The target was a BrnT family toxin from Spirochaetales.

Target sequence: MEFEWDDNKDFINTVKHGISFVETKMVFVDPLRVDIFDREHSDGEERWKVFGFAGGVLIVVSCTMDGNVIRIIFARKLTKKETEAYYYGYY

Starting minibinder sequence: SIEDAIAELADLIERYANGEISIEELGDLLLAVLERFGVEEFGFEAKVTSSDLVSLVRAYEEQGDPSDDNTPETLAKVILAYLLAKQ

Backbone model:
């Protein structure tokens, strides 16, 4: 499993959301993560939203997956509604 | 002041978004503000280029997080943080 990202997007995400892309890697080894296919943004590439824990914080990671390569687009903390959906299984 | 720098940067970004200036002009104008701010507030010469700033603006413009506030003020804060991180 290999990760890649745009360094400028990593910087922007860190300033805006307090989450670096290196920190998002933890979500992909979370055995309780939830992967949701993002059909509306999957044009030419498979876009995914991955929900899980990074450093004790529940986050969502927007990424593409192409073979063994995961490209990180952005990450943020879940909203209250999304957190409820995660815990109560409303996918 | 920091607030004044953010306001100047945000105004330039808004002019760019309105089509009043090109992306290349935006990069040059942002750099001029950052150079002045660096000298006046911290006594250093900015170590960023117009090309770096254009690349940052382009990355910010790309489709990303639809639940996020993508205002000129937010980008101005990102740009200022970028300057400070490069020192």
């Amino acid at each position: 499993m290999e990760f890649e990202w745009d360094d400028n997007k990593d910087f922007i995400n860190t300033v805006k959301h307090g989450i670096s892309f290196v920190e998002t890697k933890m979500v992909f080894v979370d055995p309780l993560r939830v992967d949701i296919f993002d059909r509306e943004h999957s044009d030419g590439e498979e876009r995914w939203k991955v929900f899980g824990f990074a450093g004790g914080v529940l986050i969502v990671v927007s990424c593409t997956m192409d073979g063994n390569v995961i490209r990180i687009i952005f990450a943020r903390k879940l909203t209250k509604k999304e957190t409820e959906a995660y815990y109560y299984g409303y996918y | 002041s920091i607030e004044d720098a953010i306001a100047e940067l945000a105004d330039l970004i808004e002019r760019y978004a309105n089509g009043e200036i090109s992306i290349e002009e935006l990069g040059d104008l942002l750099l001029a503000v950052l150079e002045r701010f660096g000298v006046e507030e911290f006594g250093f010469e900015a170590k960023v280029t117009s090309s770096d700033l254009v690349s940052l603006v382009r990355a910010y413009e790309e489709q990303g997080d639809p639940s996020d506030d993508n205002t000129p003020e937010t980008l101005a804060k990102v740009i200022l943080a970028y300057l400070l991180a490069k020192q």

All structures and binding effects described here were predicted by computation, and none was measured.

In the first step, the binder was changed by putting glutamate in place of Asp68, a loop residue that lay against the target's Lys16 and His17 and formed a salt bridge with the lysine. What followed for predicted binding was no net effect. Glutamate still touched both residues but lacked the salt bridge, which suggested that this particular charge pair was dispensable. The working design, meaning the best so far, remained the starting sequence.

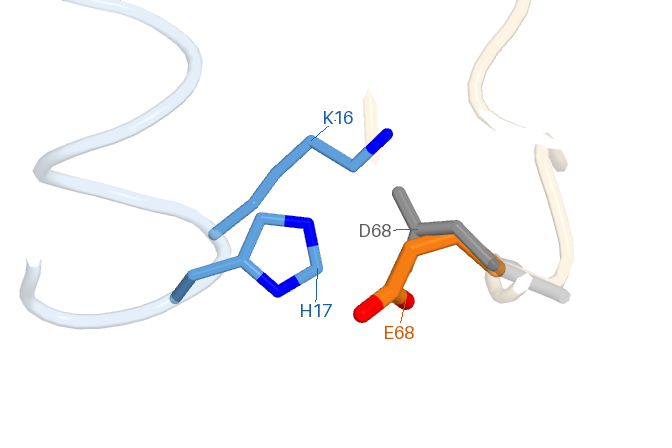
Glutamate in place of Asp68 near the target's Lys16 and His17, with the old side chain in gray, the new one in orange and target residues in blue. Throughout, dashed lines are the polar contacts of just the one model drawn; the text counts only contacts that most of the models share.

Pro66, in the same binder loop, rested on the target's Phe74. Introducing alanine in its place left the predicted affinity about unchanged. Alanine had no lasting contact with the target. The binder's Ser67 also lost its hydrogen bond to the target's Arg76, and Asp68 no longer lay against Lys16. The proline ring was apparently not essential, but with nothing gained the substitution was not kept.

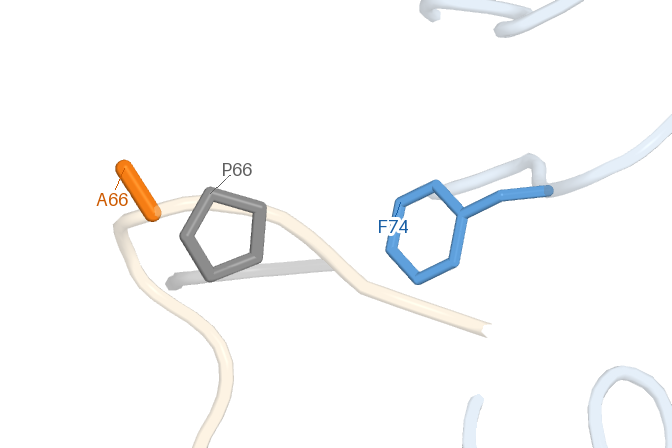
Alanine in place of Pro66, shown with the target's Phe74.

The next step put leucine in place of Gly64, a binder loop residue that only grazed the target's Phe74. Seemingly, the variant's predicted affinity was the same as that of the working design. Leucine hardly reached Phe74 either, although the binder's Gln63 came into contact with the target's Lys9. A larger hydrophobic side chain probably offered little where it found no surface to cover, and glycine stayed.

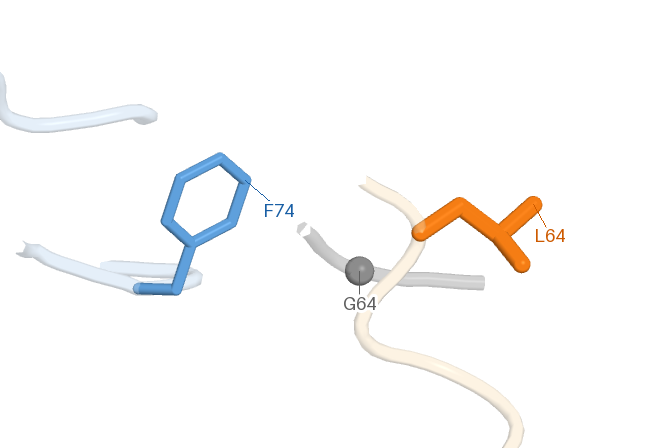
Leucine in place of Gly64, shown with the target's Phe74.

The binder was then changed by putting glycine in place of Tyr82, which sat in helix 4 against the target's Phe11. The result was an impairment of predicted binding. Glycine made only marginal contact, and the binder's Ala81 and Ala85 lost their hold on Phe11 as well. Removing the ring likely uncovered this hydrophobic patch, and the flexibility of glycine may have loosened the helix. Tyrosine was retained.

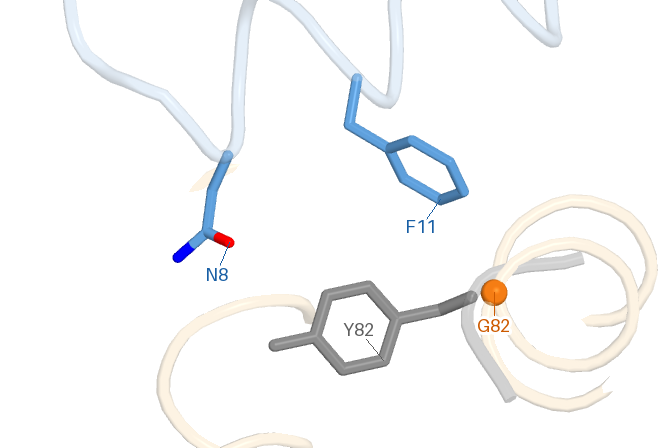
Glycine in place of Tyr82, shown with the target's Asn8 and Phe11.

Val78, also in the binder's helix 4, nestled among the target's Phe11, Ile12 and Val15. Introducing proline in its place greatly decreased the predicted affinity. Proline touched only Val15, and the binder's Asp68 lost its close fit against the target's Lys16. Proline cannot donate the backbone hydrogen bond that a helix needs, so it probably distorted the helix while giving up hydrophobic contact. It was discarded.

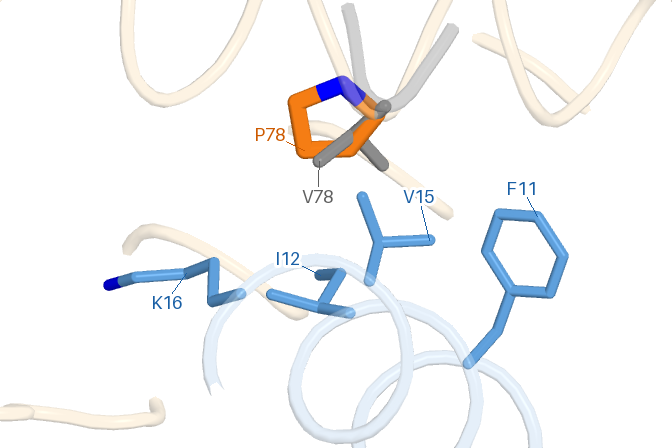
Proline in place of Val78, shown with the target's Phe11, Ile12, Val15 and Lys16.

Glycine was tried in place of Asp65, a binder loop residue that touched the target's Phe74 and formed a salt bridge with Arg76. The variant's computed affinity appeared lower than that of the working design. Glycine made no persistent contact, and the binder's Ser67 and Asp68 lost their links to the target's Arg76 and Lys16, respectively. Aspartate, which stayed, may both have complemented this basic surface and held the loop in shape.

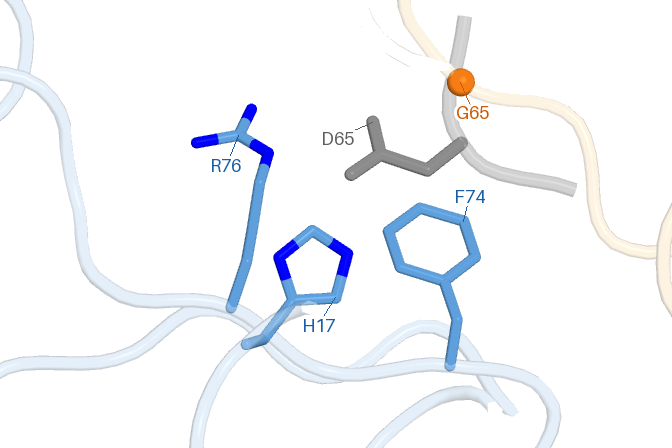
Glycine in place of Asp65, shown with the target's His17, Phe74 and Arg76.

In helix 3, the binder was changed by putting phenylalanine in place of Leu56, which lay against the target's Asn8 and Ile12. What followed was weaker predicted binding. The ring kept both contacts and reached Phe11 too, but the binder's Ala59 came away from Asn8, and Asp68 no longer rested on Lys16. The extra bulk may have wedged the helix off the target, and the substitution was dropped.

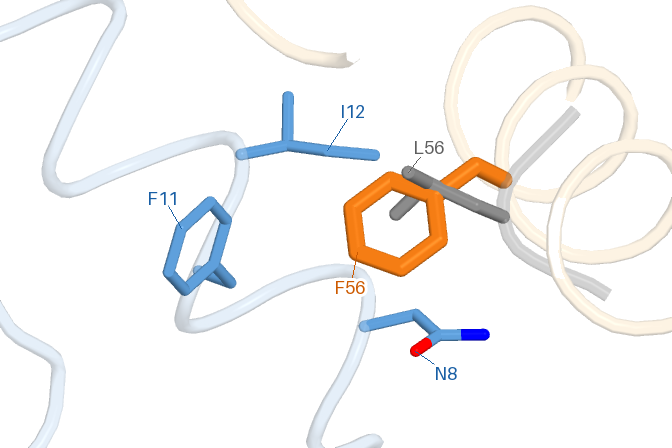
Phenylalanine in place of Leu56, shown with the target's Asn8, Phe11 and Ile12.

The following step returned to the binder's Leu56 and its site beside the target's Asn8 and Ile12. Introducing tyrosine in its place sharply decreased the predicted affinity. The variant could not be placed reliably on the target, so its contacts were unknown. A plausible reading was that the hydroxyl lengthened a ring that was already too large and brought a polar group into a snug site. Leucine was kept.

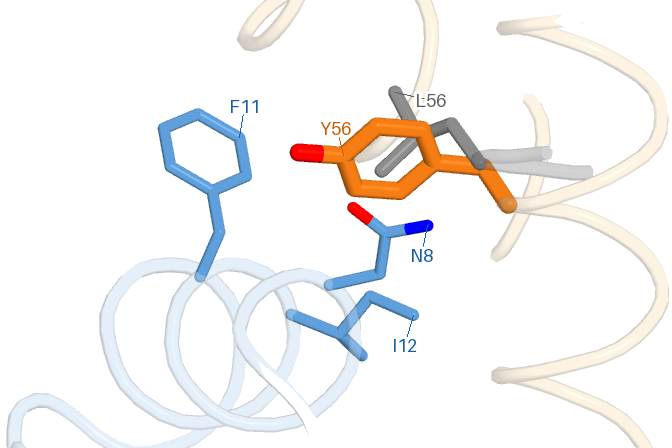
Tyrosine in place of Leu56, shown with the target's Asn8, Phe11 and Ile12.

Next came glutamate in place of Tyr60, a residue of the binder's helix 3 that leaned on the target's Ile12. Seemingly, the variant's predicted affinity was lower than the working design's. Glutamate still touched Ile12 and formed a salt bridge with Lys16, against which the binder's Asp68 no longer lay. The backbone at the binder's Ala59 and Glu62 gained hydrogen bonds to the target's Lys9, and Glu62 paired with Arg71. These polar gains probably did not repay the loss of an aromatic cover over Ile12, and tyrosine stayed.

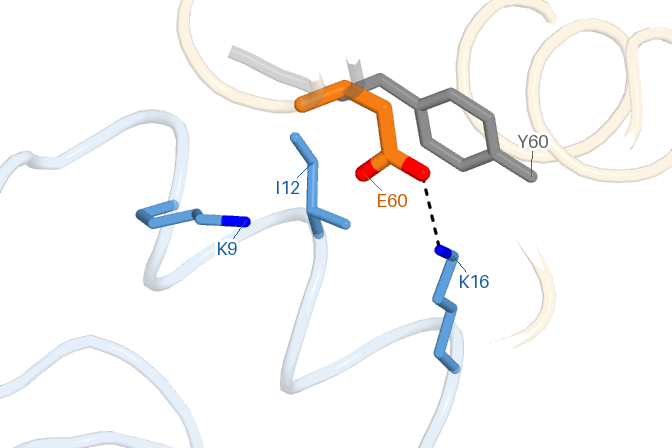
Glutamate in place of Tyr60, shown with the target's Lys9, Ile12 and Lys16.

The binder was changed by putting leucine in place of Ala59, whose methyl group in helix 3 met the target's Asn8. The consequence for predicted binding was severe impairment. No trustworthy binding arrangement emerged for this variant. The helix presumably ran too close to the target here to admit a large, branched side chain, and the working design kept alanine.

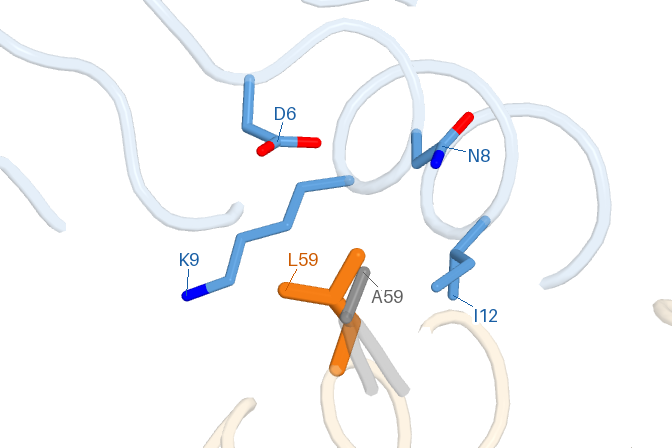
Leucine in place of Ala59, shown with the target's Asp6, Asn8, Lys9 and Ile12.

Ala85, near the end of the binder's helix 4, touched the target's Phe11. Introducing leucine in its place decreased the modelled affinity. Leucine touched the same ring and found no new partner, while the binder's Asp68 lost its fit against the target's Lys16. Crowding was possible, but the contacts gave no clear explanation. The substitution was not carried forward.

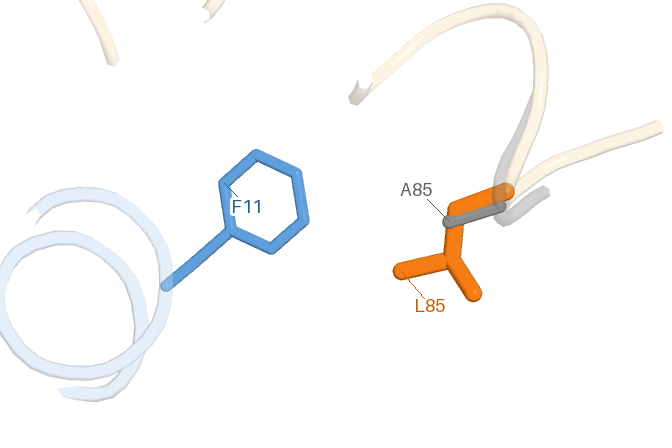
Leucine in place of Ala85, shown with the target's Phe11.

Another step put phenylalanine in place of the binder's Tyr82, again beside the target's Phe11. Compared with the working design, the variant seemed to have about the same predicted affinity. Phenylalanine preserved the contact with Phe11. Taken with the glycine result, this suggested that the ring did the work and the hydroxyl mattered little. The working design stayed as it was.

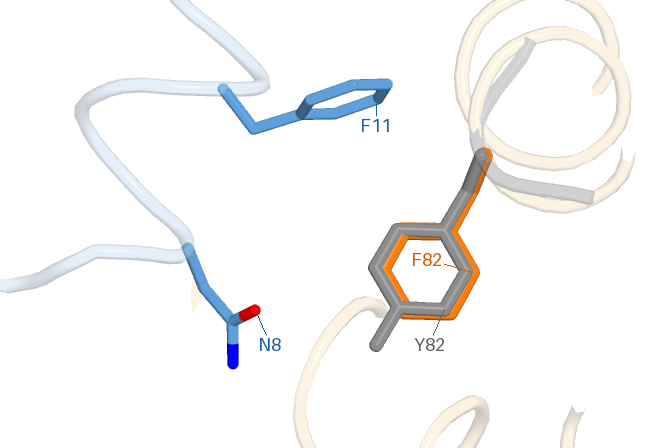
Phenylalanine in place of Tyr82, shown with the target's Asn8 and Phe11.

The binder was changed by putting tryptophan in place of Leu56, the helix 3 neighbor of the target's Asn8 and Ile12. What followed was a large loss of predicted binding. As with tyrosine, there was no dependable model of the complex. Every aromatic residue tried here had fared worse than leucine, the larger ones most of all, which pointed to a limit on space. Leucine again stayed.

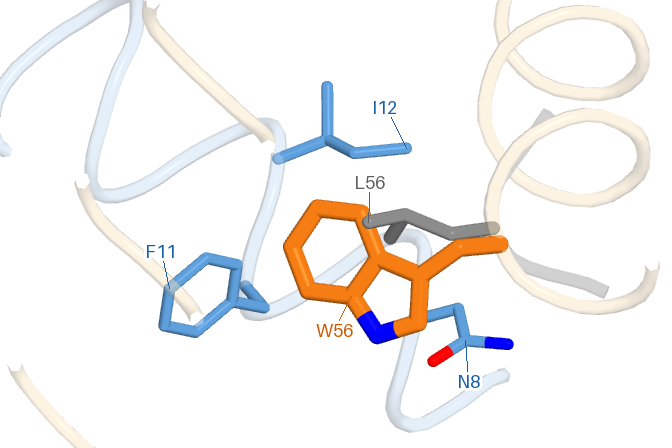
Tryptophan in place of Leu56, with the variant overlaid on the earlier design's pose beside the target's Asn8, Phe11 and Ile12.

The binder's Val78 faced the hydrophobic cluster of the target's Phe11, Ile12 and Val15. Introducing isoleucine in its place increased the predicted affinity. Isoleucine kept those same partners. Elsewhere, the binder's Gln63 settled against the target's Lys9 and Ile73, and Asp65 gained a salt bridge with Lys16. The extra carbon likely filled the site more completely while preserving valine's branched shape, perhaps seating the nearby loop better too. This variant became the working design.

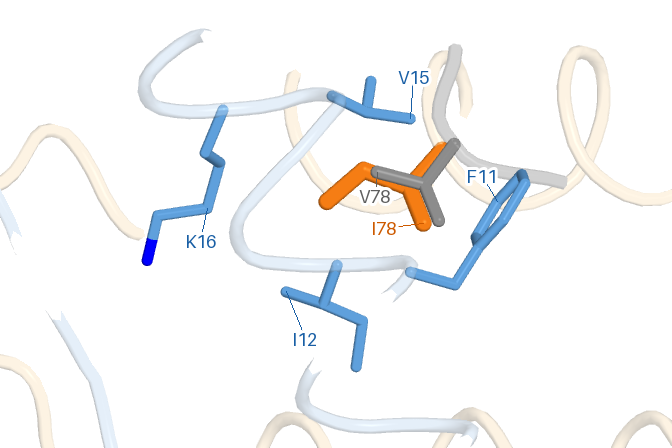
Isoleucine in place of Val78, shown with the target's Phe11, Ile12, Val15 and Lys16.

With Ile78 carried forward, serine was tried in place of the binder's Ala59, next to the target's Asn8. Seemingly, the variant's predicted affinity matched that of the working design. Serine stayed against Asn8 and hydrogen-bonded to it and to Asp6, and the binder's Ser55 also bonded to Asn8. However, the binder's Gln63 lost its contact with the target's Lys9 and its hydrogen bonds to the backbone of Lys9 and Ile73. Serine was apparently small enough to fit, with gains and losses cancelling, and it was not adopted.

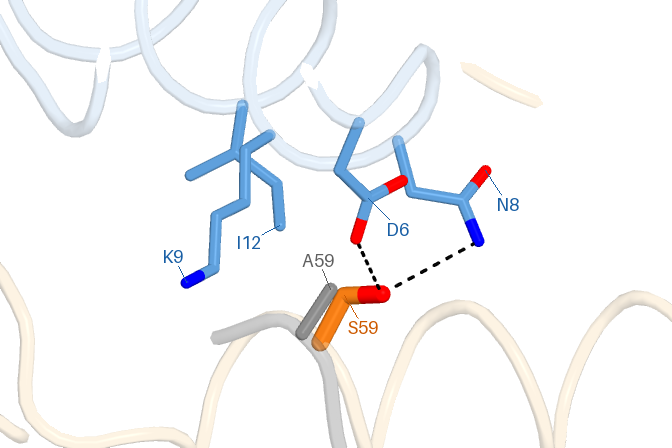
Serine in place of Ala59, shown with the target's Asp6, Asn8, Lys9 and Ile12.

The binder was changed by putting glycine in place of Ser55, a helix 3 residue that just brushed the target's Asn8. Predicted binding was impaired. The glycine backbone formed a hydrogen bond to Asn8, but the binder's Gln63 lost the same interactions as in the previous step. Since that loss had been tolerated before, the lack of compensating side-chain bonds or the poor helix-forming tendency of glycine may have made the difference. Serine was retained.

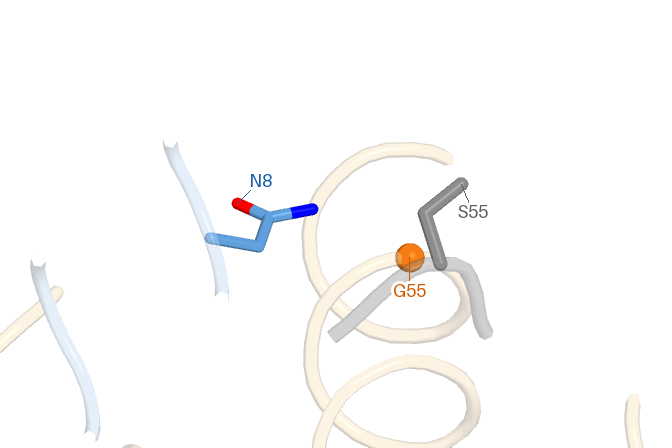
Glycine in place of Ser55, shown with the target's Asn8.

Glu62, in the binder's helix 3, formed a salt bridge with the target's Lys9. Introducing tryptophan in its place greatly decreased the predicted affinity. Tryptophan lay against Lys9 and bonded to it through its own backbone, but the charge pair was gone, as were the bonds from the binder's Gln63 to the backbone of the target's Lys9 and Ile73. A bulky neutral ring probably suited this charged spot poorly and may have displaced its neighbor. It was discarded.

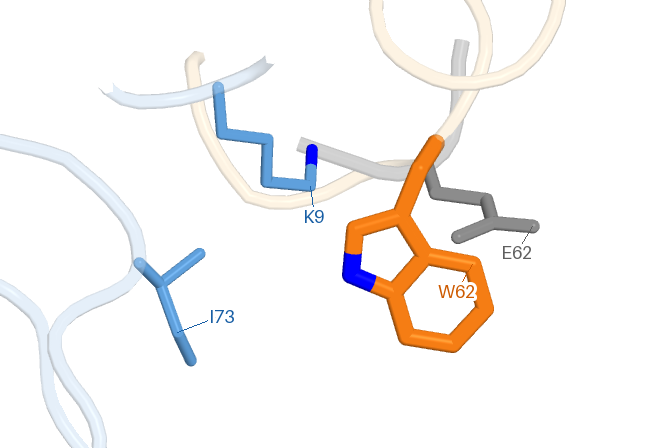
Tryptophan in place of Glu62, shown with the target's Lys9 and Ile73.

Aspartate was then put in place of Pro66, the binder loop residue resting on the target's Phe74. The variant's computed affinity appeared higher than that of the working design. Aspartate kept the Phe74 contact and formed salt bridges with the target's Lys49 and Arg76, while the binder's Asp65 came to lie against His17. Because alanine here had made no difference earlier, the gain likely came from the negative charge rather than from removing proline. The substitution was kept.

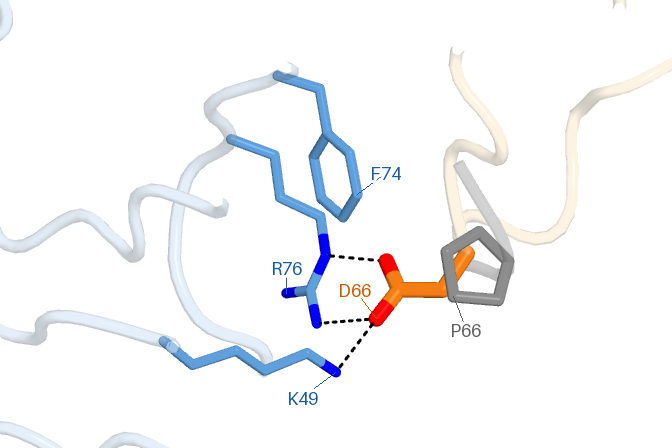
Aspartate in place of Pro66, shown with the target's Lys49, Phe74 and Arg76.

The best design overall carried isoleucine in place of Val78 and aspartate in place of Pro66. It was predicted to bind far better than the starting design, with a confidently modelled interface.

Final sequence: SIEDAIAELADLIERYANGEISIEELGDLLLAVLERFGVEEFGFEAKVTSSDLVSLVRAYEEQGDDSDDNTPETLAKIILAYLLAKQ

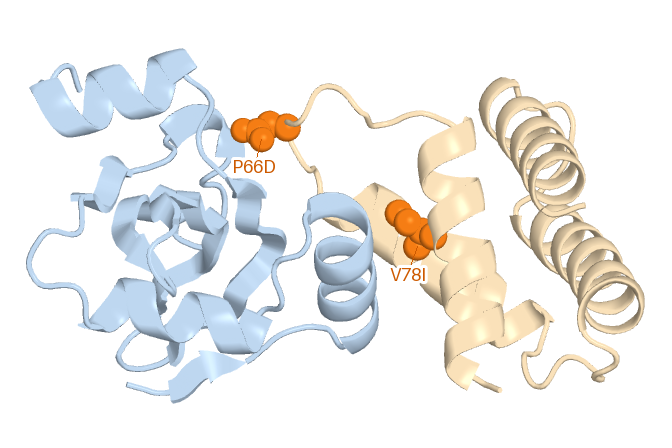
The whole final complex, with the target in pale blue, the binder in pale orange and the side chains that differ from the start as orange spheres.

Against this target, the predictions favored a closely fitted hydrophobic cover over Phe11, Ile12 and Val15. On the binder, that meant isoleucine at 78, leucine at 56, tyrosine at 60 and an aromatic ring at 82, with alanines at 81 and 85 alongside. Position 59, facing the target's Asn8, did best with a small residue such as alanine or serine.

They also favored an acidic, polar binder surface opposite the target's basic residues. In the final model, the binder's Asp66 paired with the target's Lys49 and Arg76, while Asp65, Ser67, Asp69 and Asn70 engaged Lys16. The binder's Gln63 bonded to the backbone of the target's Lys9 and Ile73, although it was never substituted itself. Positions 64 and 68 tolerated the changes tried.

The predictions disfavored aromatic residues at binder position 56, added bulk at 59 and 85, tryptophan for the acid at 62, and an acid for the ring at 60. They also disfavored proline at 78 and glycine at 55, 65 or 82. New contacts alone were no assurance of better predicted binding, which improved with a modest increase in hydrophobic size and with a negative charge placed beside the target's Lys49 and Arg76.